# Side-chain requirements of a minibinder against phosphoheptose isomerase

The surface of phosphoheptose isomerase covered by this minibinder is formed mainly by two stretches of the enzyme's chain. One is a loop in which charged residues sit beside a proline and a leucine. The other is the leucine-bearing end of the C-terminal helix, together with the tail that follows it. The enzyme comes from Pseudomonadota, and the binder is a helical protein of 94 residues. All structures here are computed, so every effect on binding is a prediction rather than a measurement.

Target sequence: MLDLRIQQHFIDSADLHYQVAEGLAKPVDAAVQAVLACVTGGGKVLTAGLGTSAGLAQYLAGLLVGGFERERPGLSAMALSADAQMASLWPEEQGLASQVRALGHTADVLFLISAQGAESALVQAVQAAHEREMSVVALTGQQGGVLARQLRETDVHVCVPHERVARIREVQQLVLHCLCDGIDTQLLGEQESF

Starting binder sequence: GPSPAKRARIEGLAKKLNKVLAKLIKKLRQLLKYAKDKKKRDELIGEIFRVIGRILQIIGQDPEEADVDQMGEDLIEIEAEYLDLDERANKLMA

Structure prediction before any mutation:
């Protein structure tokens, strides 16, 4: 029955969210602190993701600039582009790294989103960020793949320990909301919960 | 770990920094509610965010690695910045 199959998706997602809540709290707090230090210290957040992860990267940049749930001035952020013009100018693997080199400054943050951590373009973006003395926050799934192995101890890794990409992205969106709420709480003070 | 005397001094400075932090957040909320010139409001709130970020970094540091004399100097600077920001905020909201 299709309706039971649909119900199972909701059950699987709820089970995953429950299972990871305790383990993700400290990594997400670390991501809040990294982004907060950046945007209060005069830096900007460059967000990036490939394929369907590009949407989450754009969503995060939009929440930082436009606001999440509380009115405030925009925080400095932008999503890096992977449009067709960039693809025609650079090999696929170098497009994000080229943007990081051109736009990134010391103390900026590169915020990467990937379900699997397997993208060589993101690895090269990490290397470019480190050359620019930027910090990296990587939001991944599974075990973080080759991307996780590129991170320094001073970088932040938030990893959803799950194999199914659809479930990973559901948790990753919640992580983005937790991040924005944490930043707003630190900057605007605590508010009554909903 | 830090000596009892160092720990007590760190806790005293952190308490004073938290009082300034609370005052900054209160003023920021007043700006959001009462300031009519949104461009000037947002510029001033941006300066307040920089001071808030500085306070949070100082109070969040590892007590064993803290330079207590530097914390004391930072507190004096931050208190002066608060008084300046408070005066400018009141003028903007007048």
């Amino acid at each position: 029955m299709l309706d039971l199959r649909i119900q199972q998706h909701f059950i699987d997602s709820a089970d995953l969210h429950y299972q990871v809540a305790e383990g993700l709290a400290k990594p997400v707090d670390a991501a809040v602190q990294a982004v907060l230090a950046c945007v209060t210290g005069g830096g900007k957040v460059l967000t990036a993701g490939l394929g369907t992860s590009a949407g989450l990267a754009q969503y995060l940049a939009g929440l930082l600039v436009g606001g999440f749930e509380r009115e405030r001035p925009g925080l400095s952020a932008m999503a890096l582009s992977a449009d067709a013009q960039m693809a025609s100018l650079w090999p696929e693997e170098q497009g994000l790294a080229s943007q990081v080199r051109a736009l990134g400054h010391t103390a900026d943050v590169l915020f990467l989103i990937s379900a699997q951590g397997a993208e060589s373009a993101l690895v090269q973006a990490v290397q470019a960020a480190h050359e620019r003395e930027m910090s990296v926050v990587a939001l991944t799934g599974q075990q973080g793949g080759v991307l996780a192995r590129q991170l320094r101890e001073t970088d932040v890794h938030v990893c959803v320990p799950h194999e199914r990409v659809a479930r990973i992205r559901e948790v990753q969106q919640l992580v983005l909301h937790c991040l924005c709420d944490g930043i707003d709480t630190q900057l605007l003070g605590e508010q009554e919960s909903f | 770990g830090p000596s009892p005397a160092k720990r007590a001094r760190i806790e005293g400075l952190a308490k004073k920094l938290n009082k300034v932090l609370a005052k900054l957040i209160k003023k920021l909320r007043q700006l959001l509610k009462y300031a009519k010139d949104k461009k000037k409001r947002d510029e001033l709130i941006g300066e307040i965010f920089r001071v808030i970020g500085r306070i949070l970094q100082i109070i969040g540091q590892d007590p064993e690695e803290a330079d207590v004399d530097q914390m004391g100097e930072d507190l004096i600077e931050i208190e002066a910045e608060y008084l300046d920001l408070d005066e400018r905020a009141n003028k903007l909201m007048a």

The binder's first helix presents Ile25, Arg29 and Leu32 to the target, and its second presents Arg41, Asp42, Ile45, Phe49 and Leu56. Together they cover the target's loop from Arg70 to Leu75 and its C-terminal segment from Gln186 to Glu190. Each variant is made from the running best, initially the starting design, and compared with it.

## The target's helix end and Glu71

The substitution Ile25→Trp enlarges a residue of the binder's first helix that rests against target Gly189, just past the end of the C-terminal helix. Predicted binding is far weaker. The variant cannot be placed reliably on the target, so its contacts are unknown, although the indole ring may simply be too large for this site.

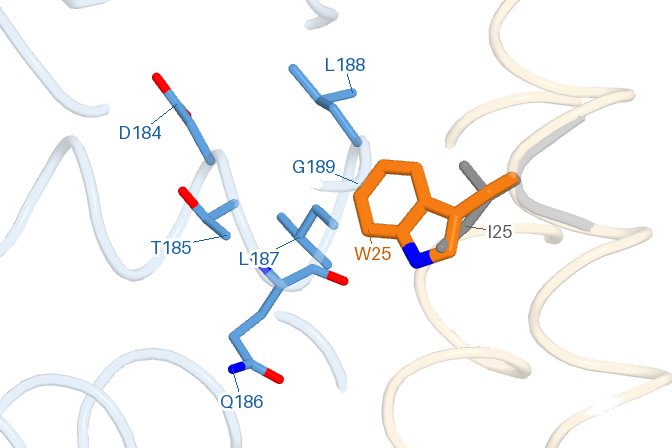
Ile25→Trp overlaid on the earlier design's pose near target residues Asp184 to Gly189, with the old side chain in gray, the new one in orange and the target's residues in blue. In every panel, a dashed line is a polar contact in that particular model; the description keeps to bonds found in a majority of the models.

On the binder's second helix, Arg41 forms a salt bridge with target Glu71, and Arg41→Glu reverses its charge. This is predicted to diminish binding greatly. No dependable model of the complex results, but a carboxylate facing Glu71 would plausibly replace attraction with repulsion.

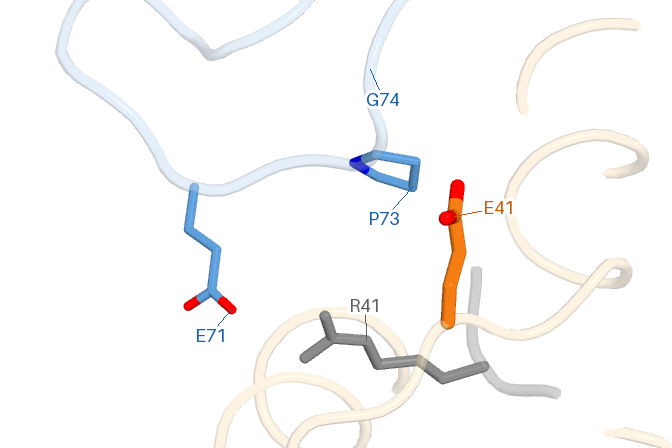
Arg41→Glu overlaid on the earlier pose, with target Glu71, Pro73 and Gly74.

Arg41→Lys keeps the positive charge opposite target Glu71 on a shorter side chain. The variant is expected to be a much weaker binder, and its position on the target is again uncertain. Charge alone therefore seems insufficient. The pairing may depend on arginine's reach, or on its flat guanidinium group, which can hydrogen bond to both oxygens of a carboxylate.

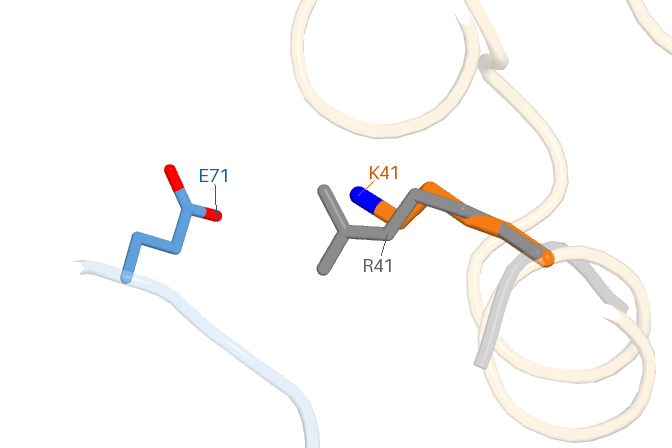
Arg41→Lys overlaid on the earlier pose, beside target Glu71.

Arg41→Trp exchanges the same partner of target Glu71 for a large, neutral aromatic residue. Predicted binding is sharply reduced, with no trustworthy bound arrangement to inspect. Bulk apparently cannot stand in for the arginine salt bridge, and the starting design remains the running best.

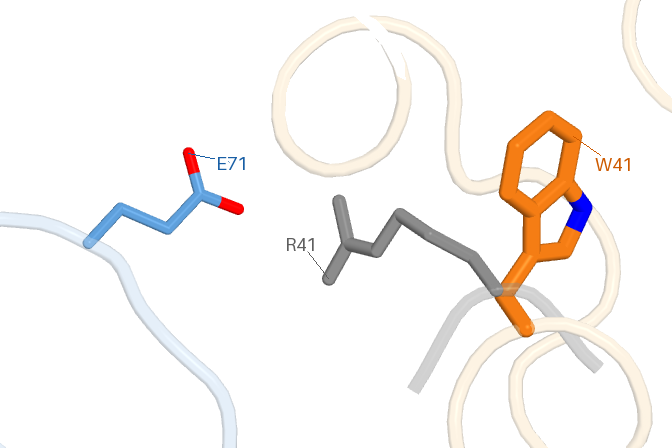
Arg41→Trp overlaid on the earlier pose, beside target Glu71.

## Around target Pro73 and Leu188

Binder Gly46, in the second helix, has no persistent contact with the target, and Gly46→Met gives it a long nonpolar side chain. The substitution is predicted to boost binding, and this variant becomes the running best. Met46 lies against target Pro73, joining binder Asp42, Ile45 and Phe49 around the proline ring. Burying more of this nonpolar surface is a likely reason, and replacing glycine may also steady the helix.

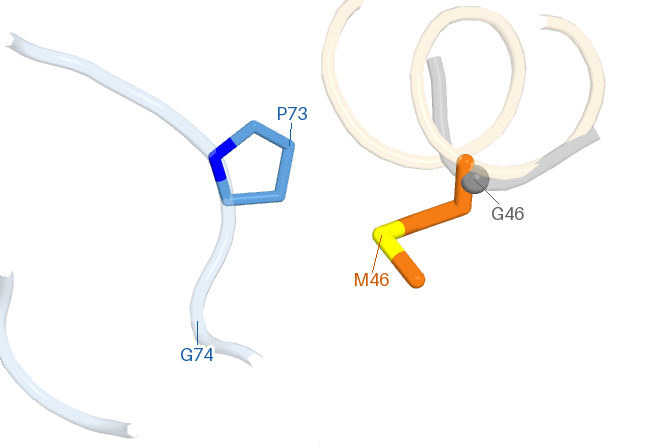
Gly46→Met, with target Pro73 and Gly74.

Ile25→Phe + Leu56→Ser alters binder residues on either side of the target's helix end, where Ile25 meets Gly189 and Leu56 meets Gln186. Predicted binding is essentially unchanged, and neither substitution is kept. Phe25 spreads across target Leu187, Leu188 and Gly189, whereas Ser56 only grazes Gln33, Leu36 and Gln186. Binder Arg29 also loses its hydrogen bonds to the backbone of target Leu188 and Glu190, while escaping the like charge of Arg70. Gains and losses may cancel, but the separate effects cannot be resolved.

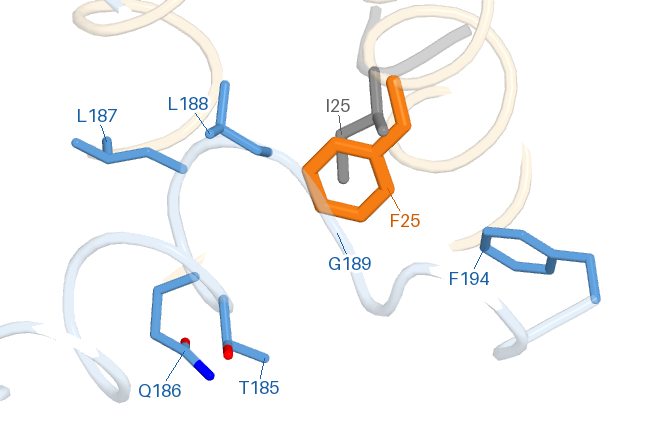
Ile25→Phe, with target residues Thr185 to Gly189 and Phe194.

Arg50→Lys is a conservative exchange at a binder position that only brushes target Thr40. It makes no appreciable difference to predicted binding, so Arg50 stays. Lysine makes the same marginal contact, which suggests that the exact form of the positive group matters much less here than at position 41.

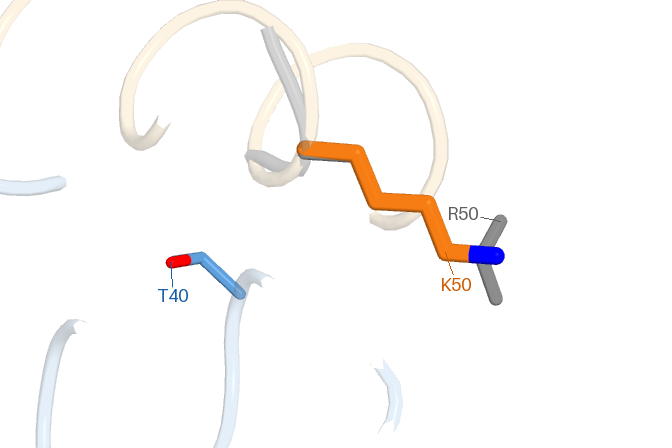
Arg50→Lys, beside target Thr40.

Leu32→Phe puts an aromatic ring where the binder's first helix leans on target Glu71. The variant is expected to bind about as well as the running best and is not carried forward. Phe32 reaches target Arg72 and Leu188 as well as Glu71, and binder Phe49 gains contact with Arg72. However, binder Arg29 loses its hydrogen bond to the Leu188 backbone, which may offset the added packing.

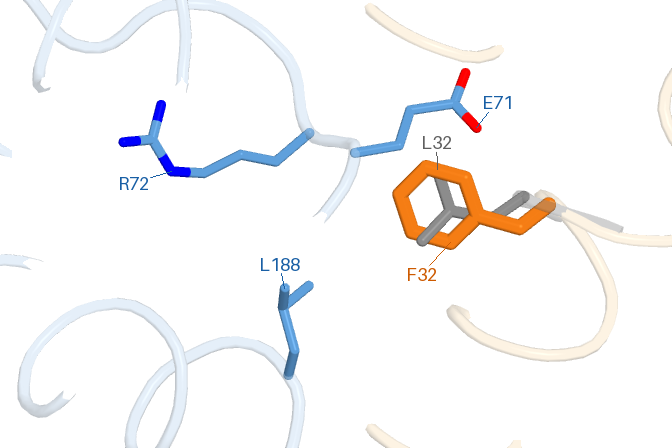
Leu32→Phe, with target Glu71, Arg72 and Leu188.

## The rim at Ala37 and Thr40, and the backbone at Gln186

Arg50→Asp places a short acidic side chain at the binder position that skims target Thr40. Predicted binding is weaker, and arginine is retained. Asp50 touches Thr40 just as lightly, so the contacts do not explain the result. Since lysine is tolerated, the cause could be the reversed charge or aspartate's low propensity to form a helix.

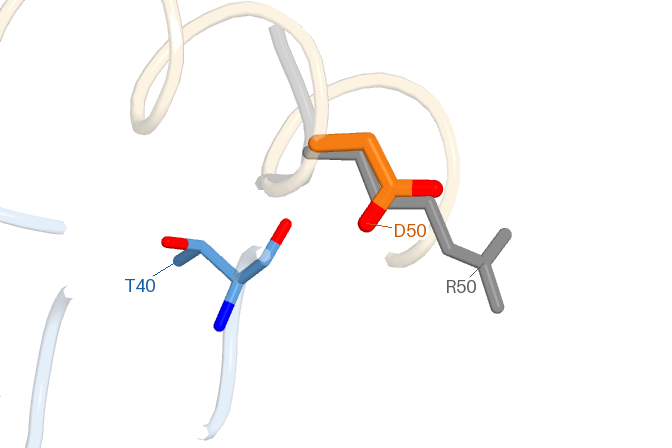
Arg50→Asp, beside target Thr40.

Ile25→Gln replaces the binder's branched hydrocarbon against target Gly189 with a flexible, neutral amide. Predicted binding is improved, and Gln25 joins Met46 in the running best. The glutamine hydrogen bonds to the backbone of target Gln186 and lies along Leu188 and Gly189, although binder Arg29 gives up its bond to the Glu190 backbone. Carbonyls in the last turn of a helix lack their usual partners within it, so an amide that satisfies one probably suits this site.

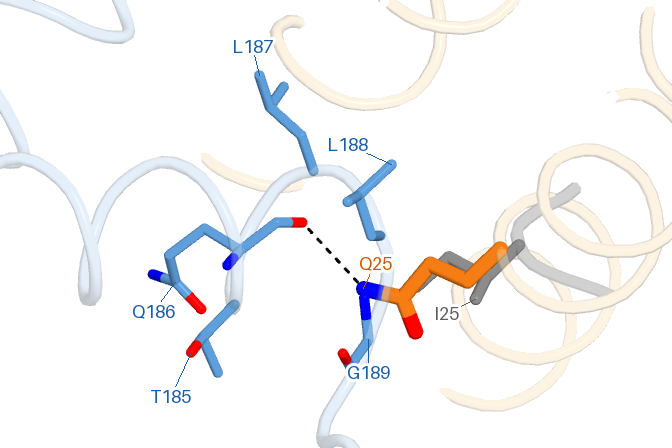
Ile25→Gln, with target residues Thr185 to Gly189.

Gln25→Lys substitutes a charged donor for the amide that bonds to target Gln186 and contacts Leu188 and Gly189. This is predicted to diminish binding, so Gln25 stays. Lysine keeps the backbone hydrogen bond and the contact with Leu188, but it no longer covers Gly189, and binder Leu56 loses its packing against Gln186. The hydrogen bond alone thus seems insufficient without a close fit around it, and a charged group may also be costlier to withdraw from water.

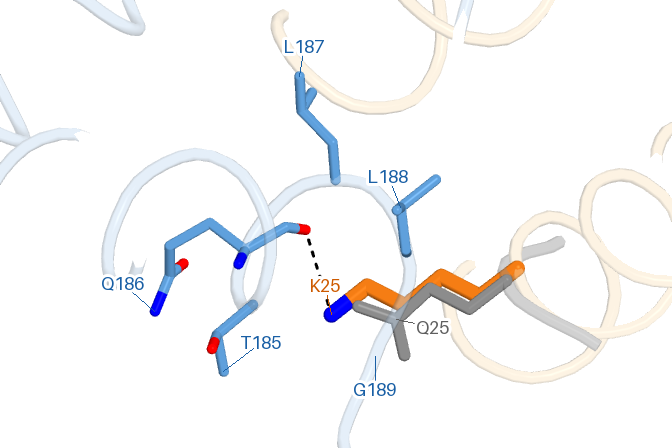
Gln25→Lys, with target residues Thr185 to Gly189.

Binder Gln57 makes only glancing contact with target Ala37, and Gln57→Met makes this second-helix position nonpolar. Predicted binding is about the same, leaving the running best as it is. Methionine finds no lasting partner on the target, presumably because the position is too peripheral for it to be buried.

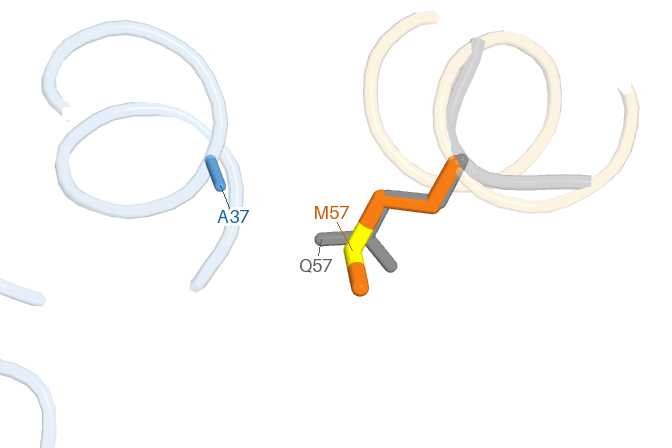
Gln57→Met, near target Ala37.

## Target Leu187, Leu188 and the flanking charges

Leu28→Ala + Ile76→Leu shortens a first-helix residue that sits against target Leu188 and changes a third-helix residue with no regular target contact. The variant is expected to be a stronger binder, and both substitutions pass into the running best. Ala28 scarcely reaches Leu188, but binder Arg29 now settles against that leucine, while Leu76 still has no regular contact. The smaller residue may make room for its neighbour, or Leu76 may improve the binder's own packing. Neither substitution can be credited alone.

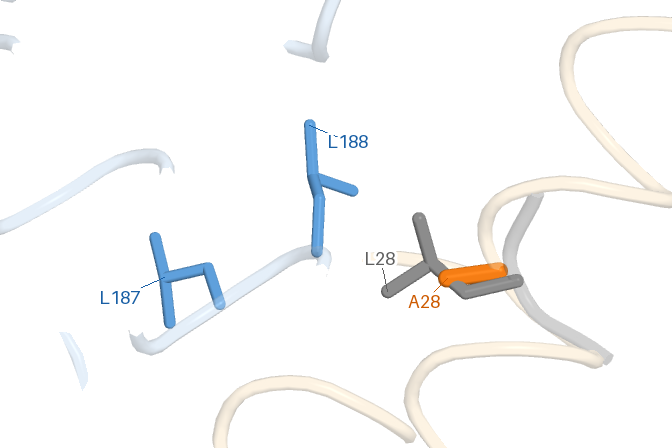
Leu28→Ala, with target Leu187 and Leu188.

Gln25→Asp puts a shorter, acidic side chain in place of the binder's hydrogen-bond donor to target Gln186. Predicted binding is reduced, and glutamine is kept. Asp25 still contacts target Leu188 and Gly189, but its hydrogen bond goes to the Gly189 backbone instead. A carboxylate cannot donate to a carbonyl, and negative charge is generally unfavorable at the C-terminal end of a helix, so either effect could account for the loss.

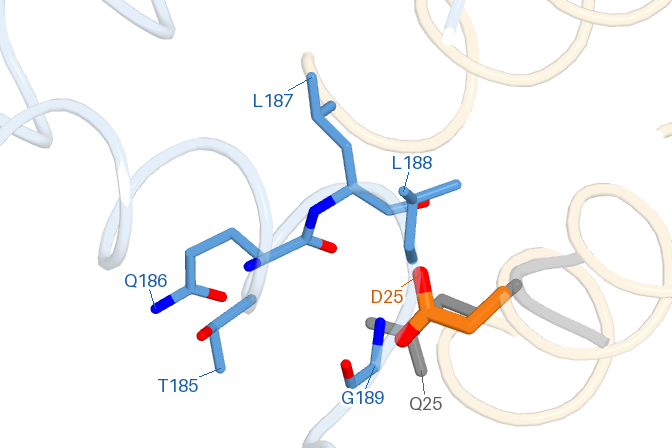
Gln25→Asp, with target residues Thr185 to Gly189.

Lys33→Tyr + Phe49→Leu combines a peripheral change with a central one. Binder Lys33 lightly touches target Phe194, whereas Phe49 spans Arg72, Pro73, Leu187 and Leu188. Predicted binding is weaker, and the pair is set aside. Tyr33 has no consistent target contact, and Leu49 retains only Leu187. Losing the ring that links the target's loop to its helix end is the likelier cause, though this variant does not isolate it.

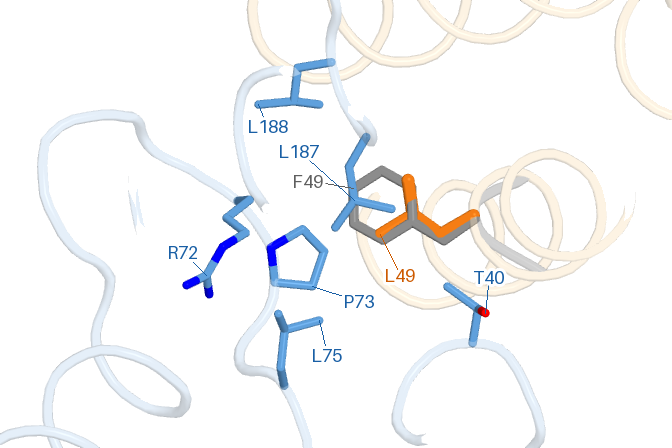
Phe49→Leu, with target Thr40, Arg72, Pro73, Leu75, Leu187 and Leu188.

Ala28→Met lengthens the small binder residue that now only just reaches target Leu188. The result is expected to be a weaker binder, so Ala28 remains. Met28 does press against Leu188, but binder Arg29 and Phe49 both lose their packing on that residue. A long side chain here appears to compete with its neighbours for the same leucine, consistent with Arg29 gaining this contact in the variant that shortens Leu28.

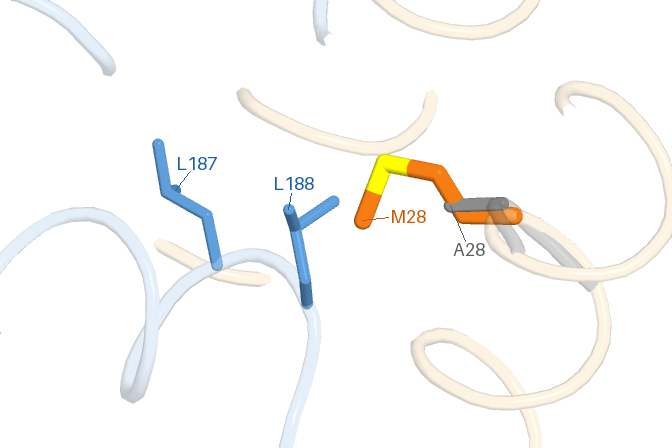
Ala28→Met, with target Leu187 and Leu188.

Arg29→Glu + Asp42→Val changes a charged residue on each of the binder's contacting helices. Arg29 lies near the like charge of target Arg70, but it also packs against Leu188, hydrogen bonds to that residue's backbone and forms a salt bridge with Glu192. Binder Asp42 rests on target Pro73. Together the substitutions are predicted to diminish binding, and they are not adopted. Glu29 forms a salt bridge with Arg70 while giving up the arginine's other interactions, Val42 stays on Pro73, and binder Leu32 gains contact with target Arg72. The new charge pair probably fails to repay what is lost at Leu188 and Glu192, although valine may also contribute.

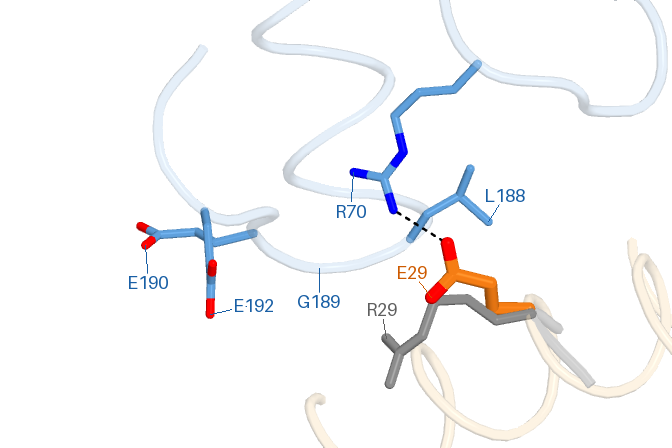
Arg29→Glu, with target Arg70, Leu188, Gly189, Glu190 and Glu192.

## The interface as a whole

The best design overall carries Ile25→Gln + Leu28→Ala + Gly46→Met + Ile76→Leu. Its predicted binding is far stronger than that of the starting design, and its interface is modelled with confidence.

Final binder sequence: GPSPAKRARIEGLAKKLNKVLAKLQKKARQLLKYAKDKKKRDELIMEIFRVIGRILQIIGQDPEEADVDQMGEDLLEIEAEYLDLDERANKLMA

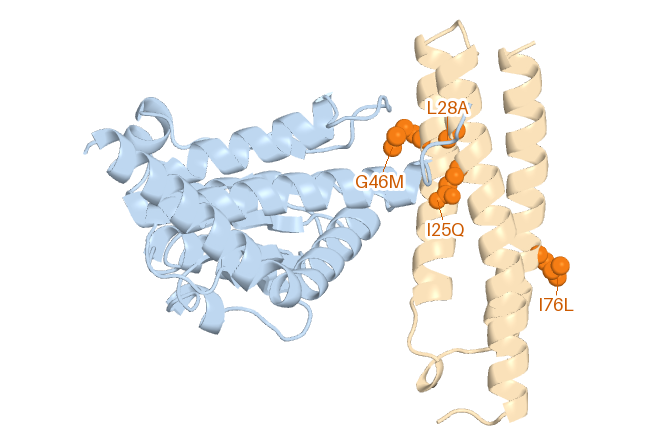
The final complex, with the target in pale blue, the binder in pale orange and the side chains that differ from the start as orange spheres.

The predictions favor a binder that covers the target's loop and helix end with a continuous, largely nonpolar face. An aromatic Phe49 sits at its centre, reaching both Pro73 and the Leu187 and Leu188 pair of the target. Along the same binder helix, Asp42 and Ile45 rest on Pro73, the long side chain of Met46 covers Pro73 and Leu75, Ile52 meets Leu187, and Leu56 meets Gln186.

Around this face, the predicted polar preferences are specific. Binder position 41 calls for arginine opposite target Glu71, with leucine or phenylalanine at position 32 packing alongside. Position 25 does best with glutamine, a neutral donor to the target's Gln186 backbone. Evidence partly from paired substitutions also supports Arg29 against target Leu188 and Glu192, with a small residue at position 28 to leave it room.

The predictions argue against replacing binder Arg41, even with lysine, and against tryptophan or a charged residue at position 25, methionine at 28, aspartate at 50 and probably a smaller residue at 49. Lysine at position 50 and methionine at 57 are tolerated at the rim but bring no predicted gain. Added bulk appears most useful where it covers unoccupied target surface without displacing the contacts of its neighbours.